Editing a nanobody against a carboxymuconolactone decarboxylase family protein

The target is a carboxymuconolactone decarboxylase family protein from Pseudomonadota.

Target sequence: MTIAEDNWNLIKKFTNLTLEDIEKQFVQIFPDLANKIIDDIYGSAYRRKHISMKTRHLITIGIISAMGGCENQLQFQLKAALSLGITPEEIREAFIQVAVFAGNARAINSATIFHSILTEEKINND

Starting nanobody, numbered sequentially along the chain: QVQLQESGGGLVQAGGSLRLSCAASGSVSVSNFAGWYRQAPGKQREFVAISLVNNNLYAGSVKGRFTISRDNAKNTVYLQMNSLEPEDTAVYYCNVSNPFGGYWGQGTQVTVSA

Structure prediction before any mutation:
């Protein structure tokens, strides 16, 4: 499998995964689905410019939080958000939107996952 | 069966140093988001350090004393712990996550004596 260079340059903003890691962990599970996911996200949606990448990623966090049942994806995308420079406060604001529009239970579940990633209120020390 | 294996724990006097290692098996890569967590008896597991794409984050209680690093060639993530205090006594767990799930080690005991 070959990942287009432009897609690869975008993927690297979200994860430390090497091309070899993606091949071993993602593509070997289901190559056609892996290609589709990479093309849909990094070849299409995340290349659109009408909103910033950070804004788009906060929307993604809100959607998968509201859906529930995507806990593995949520924990990964929360770490990716931190890597993009989205602050914990901005992430918590996405959970506020989830609480209001999708329900408190979804918001609490998502906040609990985020708390498990960052369990200290002074984690952003610099 | 075990995809992450911690090592390097032990007994050390206050002020001492330890380096923890977390070796990943071939299907799991430390190039993912890798982190260290700890759990003292009777307490909830707490965040220690996480390696992100362009930065690392540390719990306030360990910042300046602990350093997370990784060696992709050895598929290993490390936690260098300096100026250890009795309050650092805990079982230390490594965690590696990708979009399909997270992996946890079985933990290594660190005991810091006065």
């Amino acid at each position: 499998m070959t990942i287009a260079e432009d897609n690869w340059n975008l993927i690297k903003k979200f994860t430390n995964l090497t091309l070899e890691d993606i091949e071993k962990q993602f593509v070997q599970i289901f190559p056609d689905l892996a290609n589709k996911i990479i093309d849909d996200i990094y070849g299409s949606a995340y290349r659109r410019k009408h909103i910033s990448m950070k804004t788009r990623h906060l929307i993604t966090i809100g959607i998968i939080s509201a859906m529930g049942g995507c806990e593995n994806q949520l924990q990964f995308q929360l770490k990716a958000a931190l890597s993009l420079g989205i602050t914990p406060e901005e992430i918590r604001e996405a959970f506020i939107q989830v609480a209001v529009f999708a329900g408190n239970a979804r918001a609490i579940n998502s906040a609990t996952i985020f708390h498990s990633i960052l369990t200290e209120e002074k984690i952003n020390n610099d | 069966q075990v995809q992450l294996q911690e090592s390097g724990g032990g007994l050390v006097q206050a002020g001492g140093s330890l380096r923890l290692s977390c070796a990943a098996s071939g299907s799991v890569s430390v190039s993912n988001f890798a982190g260290w967590y700890r759990q003292a008896p009777g307490k909830q597991r707490e965040f220690v350090a996480i390696s992100l794409v362009n930065n690392n984050l540390y719990a306030g209680s360990v910042k300046g004393r602990f350093t997370i690093s990784r060696d992709n060639a050895k598929n290993t993530v490390y936690l260098q712990m300096n100026s250890l205090e009795p309050e650092d006594t805990a079982v230390y767990y490594c965690n590696v996550s990708n979009p399909f799930g997270g992996y946890w080690g079985q933990g290594t005991q660190v005991t810091v004596s006065a």

All structures and binding outcomes here were computed, and none was measured in the laboratory.

The first candidate carried Ser29Lys + Ser31Ile in the binder's CDR1. Both serines had hydrogen-bonded to target Asp21, and Ser31 had also paired its backbone with target Leu17. Computed binding stayed about level, so the starting design remained the reference, the design to beat. The new side chains only grazed the target, but binder Val30 now rested against Leu17 and Asp21, and binder Asn32 bonded to target Thr15. These gains may have offset the lost bonds.

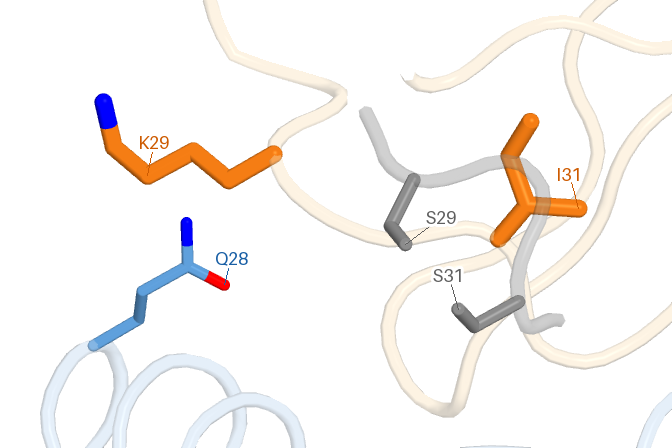
Ser29Lys + Ser31Ile near target Gln28, with the old binder overlaid on the new pose, old side chains in gray, new ones in orange and target residues in blue. The close-ups each come from a single predicted structure, whose polar contacts are dashed; some don't hold up in repeat predictions, and the text doesn't count them.

Next came Phe33Ile + Tyr58Ala. Phe33, in CDR1, had lain against target Phe76, Lys79 and Ala80, all helical residues, while Tyr58 in CDR2 had no consistent contact. The candidate underperformed badly in silico and could not be placed reliably on the target. Losing the aromatic ring at 33 was a plausible cause, though the two edits could not be separated.

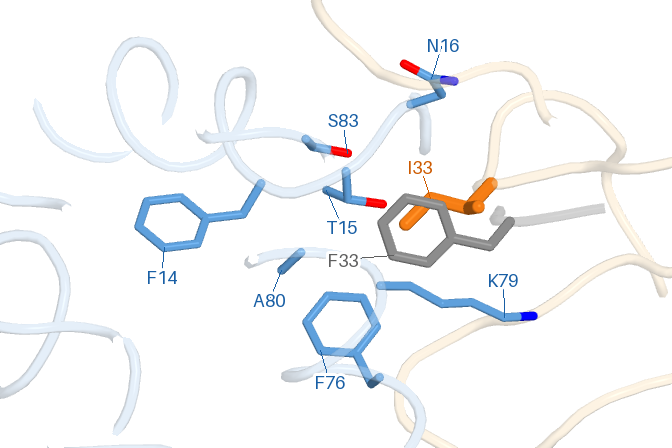
Phe33Ile among target residues including Phe76, Lys79 and Ala80.

Leu52Ile + Asn98Asp altered CDR2 and CDR3. Leu52 had touched target Leu82 and Ser83 and made a backbone hydrogen bond to Asn16, while Asn98 had bonded to target Gln25 and Gln75. Computed binding fell sharply, leaving no dependable pose. Isoleucine branches closer to the backbone than leucine, and aspartate swaps a hydrogen-bond donor for a negative charge, so either could have disturbed the fit.

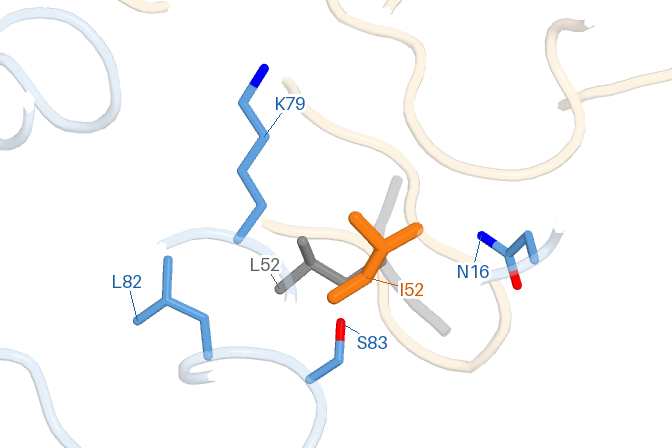
Leu52Ile overlaid on the reference pose, with target Asn16, Lys79, Leu82 and Ser83.

Phe33Trp, made alone, enlarged the binder ring that met target Phe76, Lys79 and Ala80. It was predicted to be very harmful, and the binding position became uncertain. Being aromatic was apparently not enough here, perhaps because the larger indole did not fit the space.

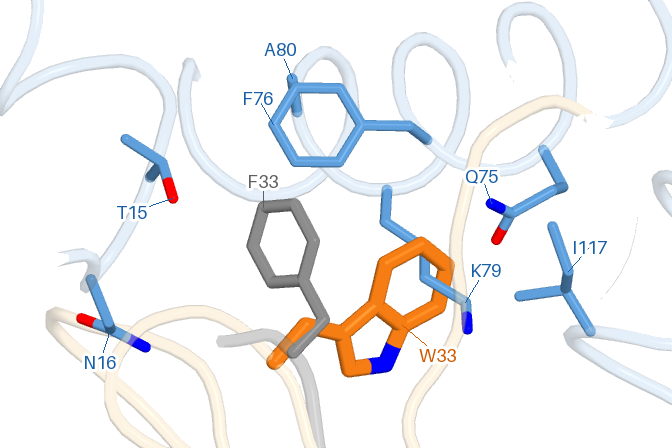
Phe33Trp overlaid on the reference pose, near target Phe76, Lys79 and Ala80.

Phe33Leu + Gly101Asn paired an aliphatic replacement for that ring with an edit in CDR3, where Gly101 had only brushed target Asn72 and Gln75. This candidate fell far short of the reference in silico, with no credible pose. Leucine lacks the flat face of phenylalanine, but replacing a flexible glycine could also have strained the loop.

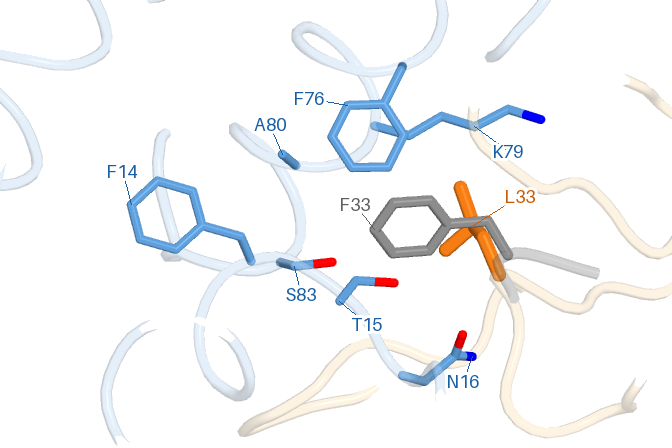
Phe33Leu beside target Phe76, Lys79, Ala80 and Ser83.

Ser31Asp replaced the binder serine that bonded to target Asp21 and to the backbone of Leu17. Computed binding went down. Asp31 kept the backbone pairing and touched target Asn16 and Thr18, but it put a negative charge close to Asp21. Among other shifts, binder Leu52 lost its bond to Asn16 while binder Asn32 gained one. Since the candidate with isoleucine here had held level without bonding to Asp21, repulsion was a likelier cause than the missing bond.

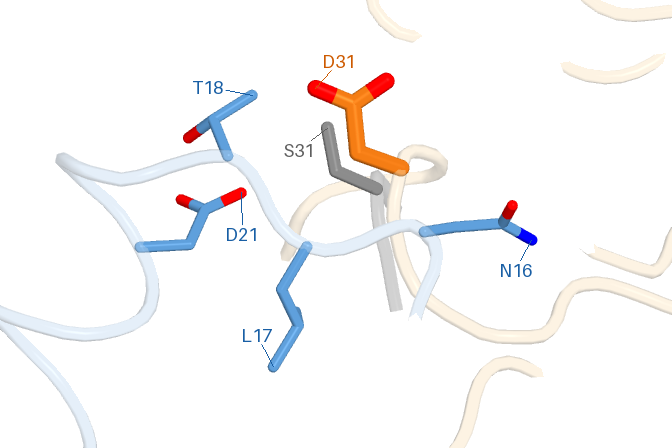
Ser31Asp with target Asn16, Leu17, Thr18 and Asp21.

Both edits of Ile50Glu + Val53Thr lay in CDR2. Ile50 had leaned on target Lys79, and Val53 had nestled against the target stretch from Lys13 to Asn16 and against Ser83, to which its backbone also bonded. The pair was predicted to be severely harmful, and no trustworthy complex emerged. Glutamate might have paired with the lysine, but both edits put polar groups where hydrocarbon had packed, and shedding their water may have cost too much.

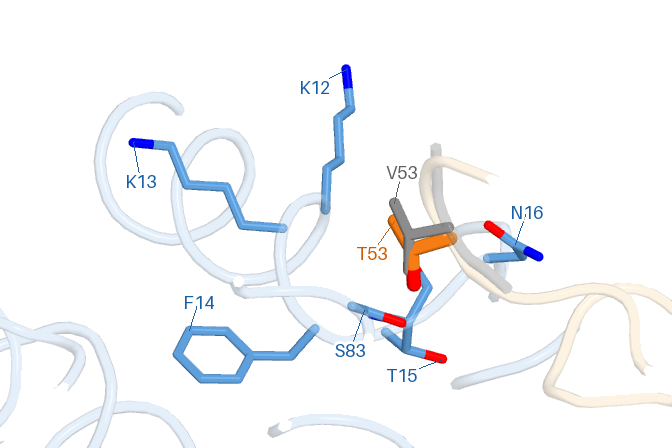
Val53Thr with target Lys12 through Asn16, and Ser83.

Phe33Gln put a flexible amide in place of the binder ring lying against target Phe76, Lys79 and Ala80. Computed binding dropped steeply, and the nanobody had no well-defined placement. Together with the tryptophan result, this suggested that the site needed both the shape and the nonpolar surface of phenylalanine.

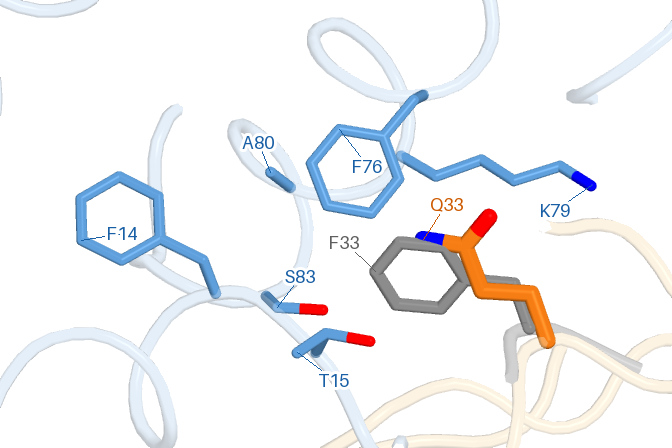
Phe33Gln near target Phe76, Lys79 and Ala80.

In Phe33Ile + Gly101Arg, the same ring gave way to isoleucine, and the CDR3 glycine skimming target Asn72 and Gln75 became large and positive. The candidate underperformed by a wide margin in silico, again without a reliable pose. Arginine may have contributed, but every candidate lacking Phe33 had fared this way, which pointed toward the ring.

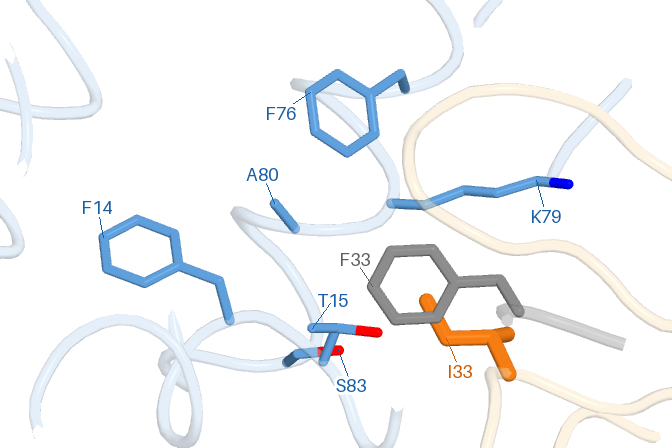
Phe33Ile with target Phe14, Thr15, Phe76, Lys79, Ala80 and Ser83.

Ser27Gln + Asn32His enlarged two CDR1 residues. Ser27 had scarcely reached target Gln25, and Asn32 had sat against target Leu17. A large fall in computed binding followed, and the pose was uncertain. Histidine may have been too bulky beside Leu17, but there were no dependable contacts to show which edit mattered.

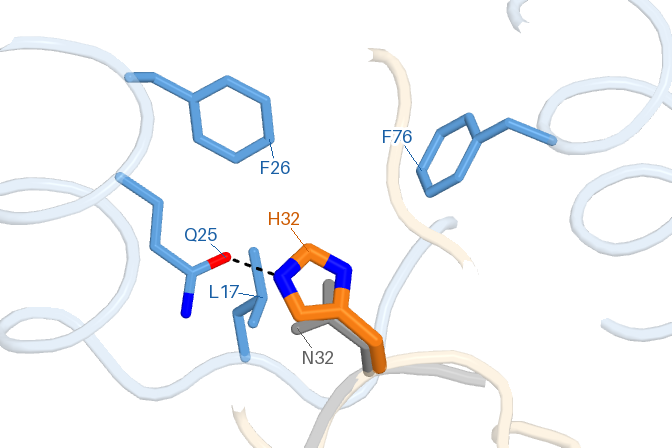
Asn32His near target Leu17, Gln25, Phe26 and Phe76.

The next candidate was Asn55Arg + Asn98Leu. Asn55 in CDR2 had only skirted target Leu82 and Ser83, whereas Asn98 in CDR3 had bonded to target Gln25 and, through its backbone, Gln75. It outperformed the reference in silico and took its place, so both edits were carried forward. Arg55 lay against Ser83 and bonded to the Leu82 backbone and to Asn125 in the target's tail. Leu98 gave up the hydrogen bonds and rested on Gln25, while binder Ser27 gained a bond to Gln25 and binder Asn32 gained bonds to target Thr15 and Asn16. Arginine's reach plausibly helped tie the helix and tail to the binder, although neither edit was tested alone.

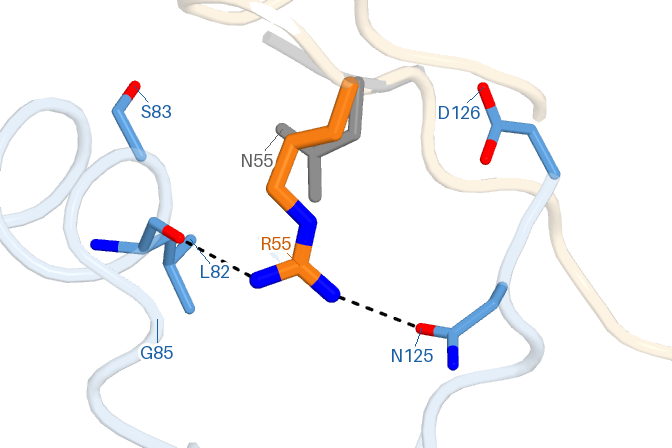
Asn55Arg with target Leu82, Ser83, Gly85, Asn125 and Asp126.

Leu52Tyr + Arg55Glu revisited CDR2. In the new reference, Leu52 touched target Lys79, Leu82 and Ser83 and bonded to Asn16 through its backbone, while Arg55 linked Leu82 and Ser83 with Asn125. The pair was predicted to be highly harmful and gave no convincing pose. Tyrosine may have crowded the helix, and glutamate could not donate hydrogen bonds as arginine had.

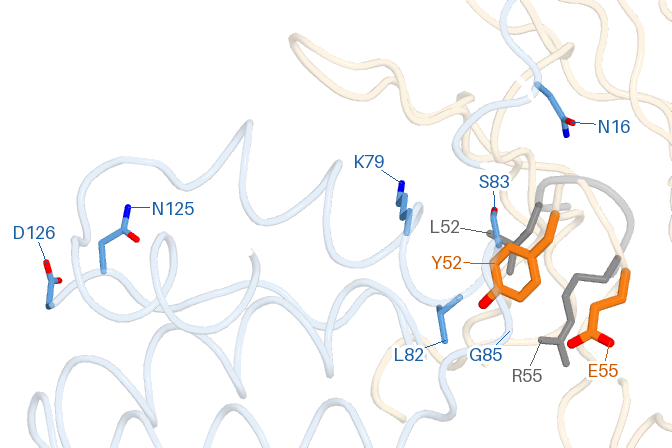
Leu52Tyr + Arg55Glu with target Asn16, Lys79, Leu82, Ser83 and Asn125.

Pro99Phe + Phe100Leu shifted an aromatic ring one place along CDR3. Pro99 had touched target Leu17 and Phe76 and made a backbone bond to Gln73, and Phe100 had covered target Gln25, Phe26 and Ile29. The combination was predicted to be harmless but no real gain, and it was not kept. Phe99 met Phe26 and Phe76 and added a backbone bond to Gln25, while Leu100 bonded to Asn72 but no longer reached Phe26. One position may have gained what the other lost.

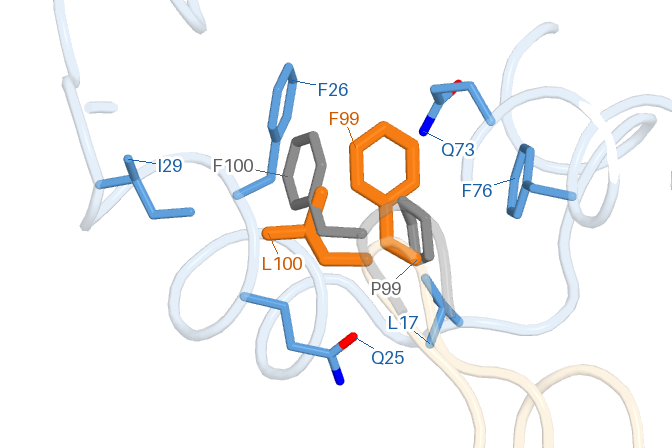
Pro99Phe + Phe100Leu with target Leu17, Gln25, Phe26, Ile29, Gln73 and Phe76.

Asn32Leu + Arg55Gln changed two hydrogen-bonding residues of the binder. Asn32 had bonded to target Thr15 and Asn16 while touching Leu17, and Arg55 had bonded to target Leu82 and Asn125. Computed binding went far down. Leu32 retained only the Leu17 contact, Gln55 hardly reached its partners, and binder Leu52 lost its hold on target Asn16 and Lys79. Removing polar anchors on both loops probably explained the fall, though the share of each was unknown.

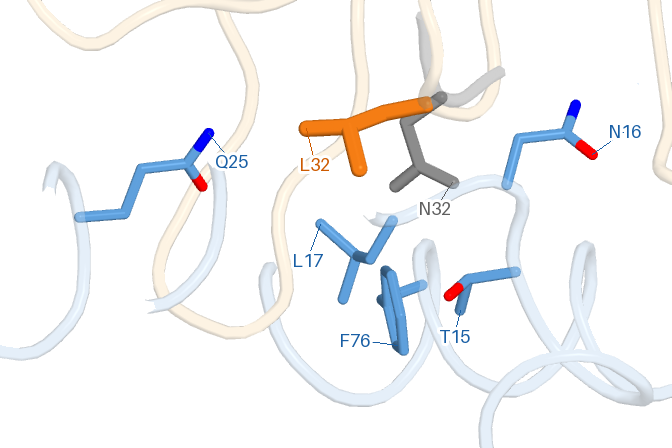
Asn32Leu near target Thr15, Asn16 and Leu17.

Then came Tyr58Leu + Ser97Tyr. In this reference, Tyr58 of CDR2 lay against target Asp126, and Ser97 of CDR3 touched and bonded to target Lys79. Computed binding was essentially unchanged, and the reference stayed. Tyr97 bonded to target Asn72 and spread over Gln75, Phe76 and Lys79, but neither it nor binder Asn95 now bonded to that lysine, and Leu58 only grazed the tail. The broader packing seemed merely to balance these losses.

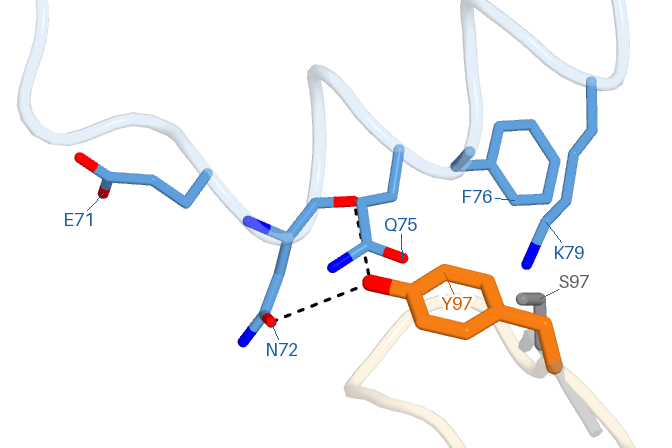
Ser97Tyr with target Glu71, Asn72, Gln75, Phe76 and Lys79.

Pro99Phe was also tried alone, replacing the binder proline that touched target Leu17 and Phe76 and bonded to Gln73. It was predicted to be helpful and was carried into the next reference. Phe99 kept those contacts, reached target Phe26 and made a backbone bond to Gln25, although binder Ser27 lost its own bond there. The larger side chain probably filled this hydrophobic patch better, and unlike proline it offered a backbone NH. The comparison also implied that Phe100Leu had cancelled the benefit earlier.

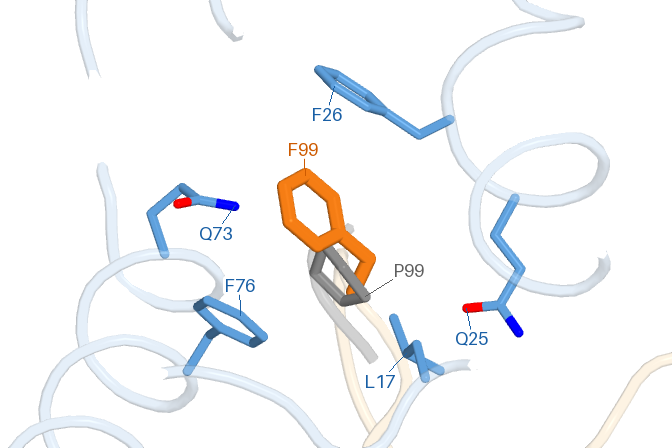
Pro99Phe with target Leu17, Gln25, Phe26, Gln73 and Phe76.

Ser31Asn + Phe99Leu edited the CDR1 serine bonded to target Asp21 and the CDR3 ring set among target Leu17, Phe26 and Phe76. Computed binding went up, and this candidate became the reference. Asn31 kept the Asp21 bond without the charge that aspartate had brought. Leu99 touched the same hydrophobic residues and kept the backbone bond to Gln25 but lost the one to Gln73. These contacts did not explain the gain or assign it to either edit, but they suggested that position 99 needed no aromatic ring.

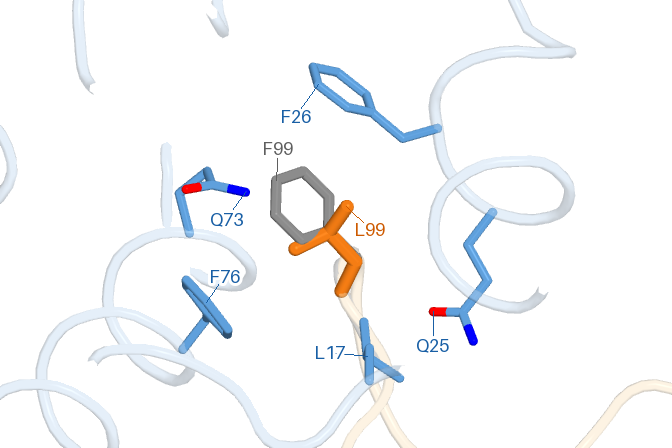
Phe99Leu with target Leu17, Gln25, Phe26, Gln73 and Phe76.

That candidate was the best overall. It differed from the start by Ser31Asn + Asn55Arg + Asn98Leu + Pro99Leu and far outperformed it in silico, with a confidently predicted interface.

Final sequence: QVQLQESGGGLVQAGGSLRLSCAASGSVSVNNFAGWYRQAPGKQREFVAISLVNRNLYAGSVKGRFTISRDNAKNTVYLQMNSLEPEDTAVYYCNVSLLFGGYWGQGTQVTVSA

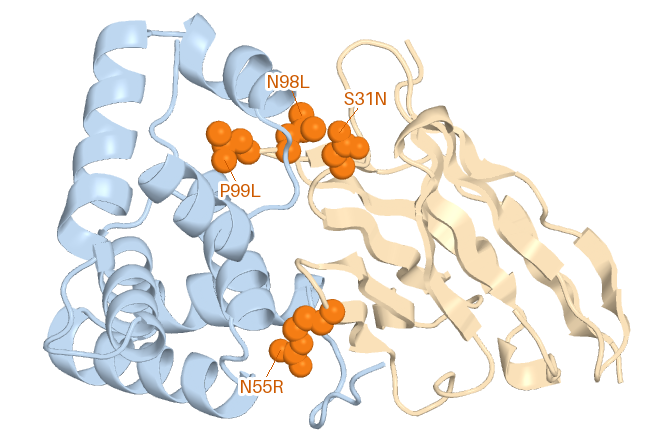
The whole final complex, with the target in pale blue, the binder in pale orange and side chains that differ from the start as orange spheres.

Against this target, the predictions favored a hydrophobic core held by well-placed hydrogen bonds. The core called for phenylalanine at binder position 33 against target Phe76 and Lys79, leucine or phenylalanine at 99 among target Leu17, Phe26 and Phe76, and phenylalanine at 100 over target Phe26 and Ile29. Binder Ile50, Leu52 and Val53 also seemed worth keeping, though they were only changed in paired edits.

Around that core, the favored design had a neutral hydrogen-bond donor at 31 facing target Asp21, asparagine at 32 for target Thr15 and Asn16, and arginine at 55 reaching target Leu82 and Asn125. Binder Asn95 and Ser97 bonded to target Lys79, and framework Tyr37 and Phe47, never edited, held target Ile117 to Thr119. The predictions argued most clearly against replacing Phe33 or putting a negative charge beside target Asp21. More tentatively, they disfavored polar or bulkier side chains at the nonpolar CDR2 positions, and giving up the hydrogen bonds made by binder residues 32 and 55.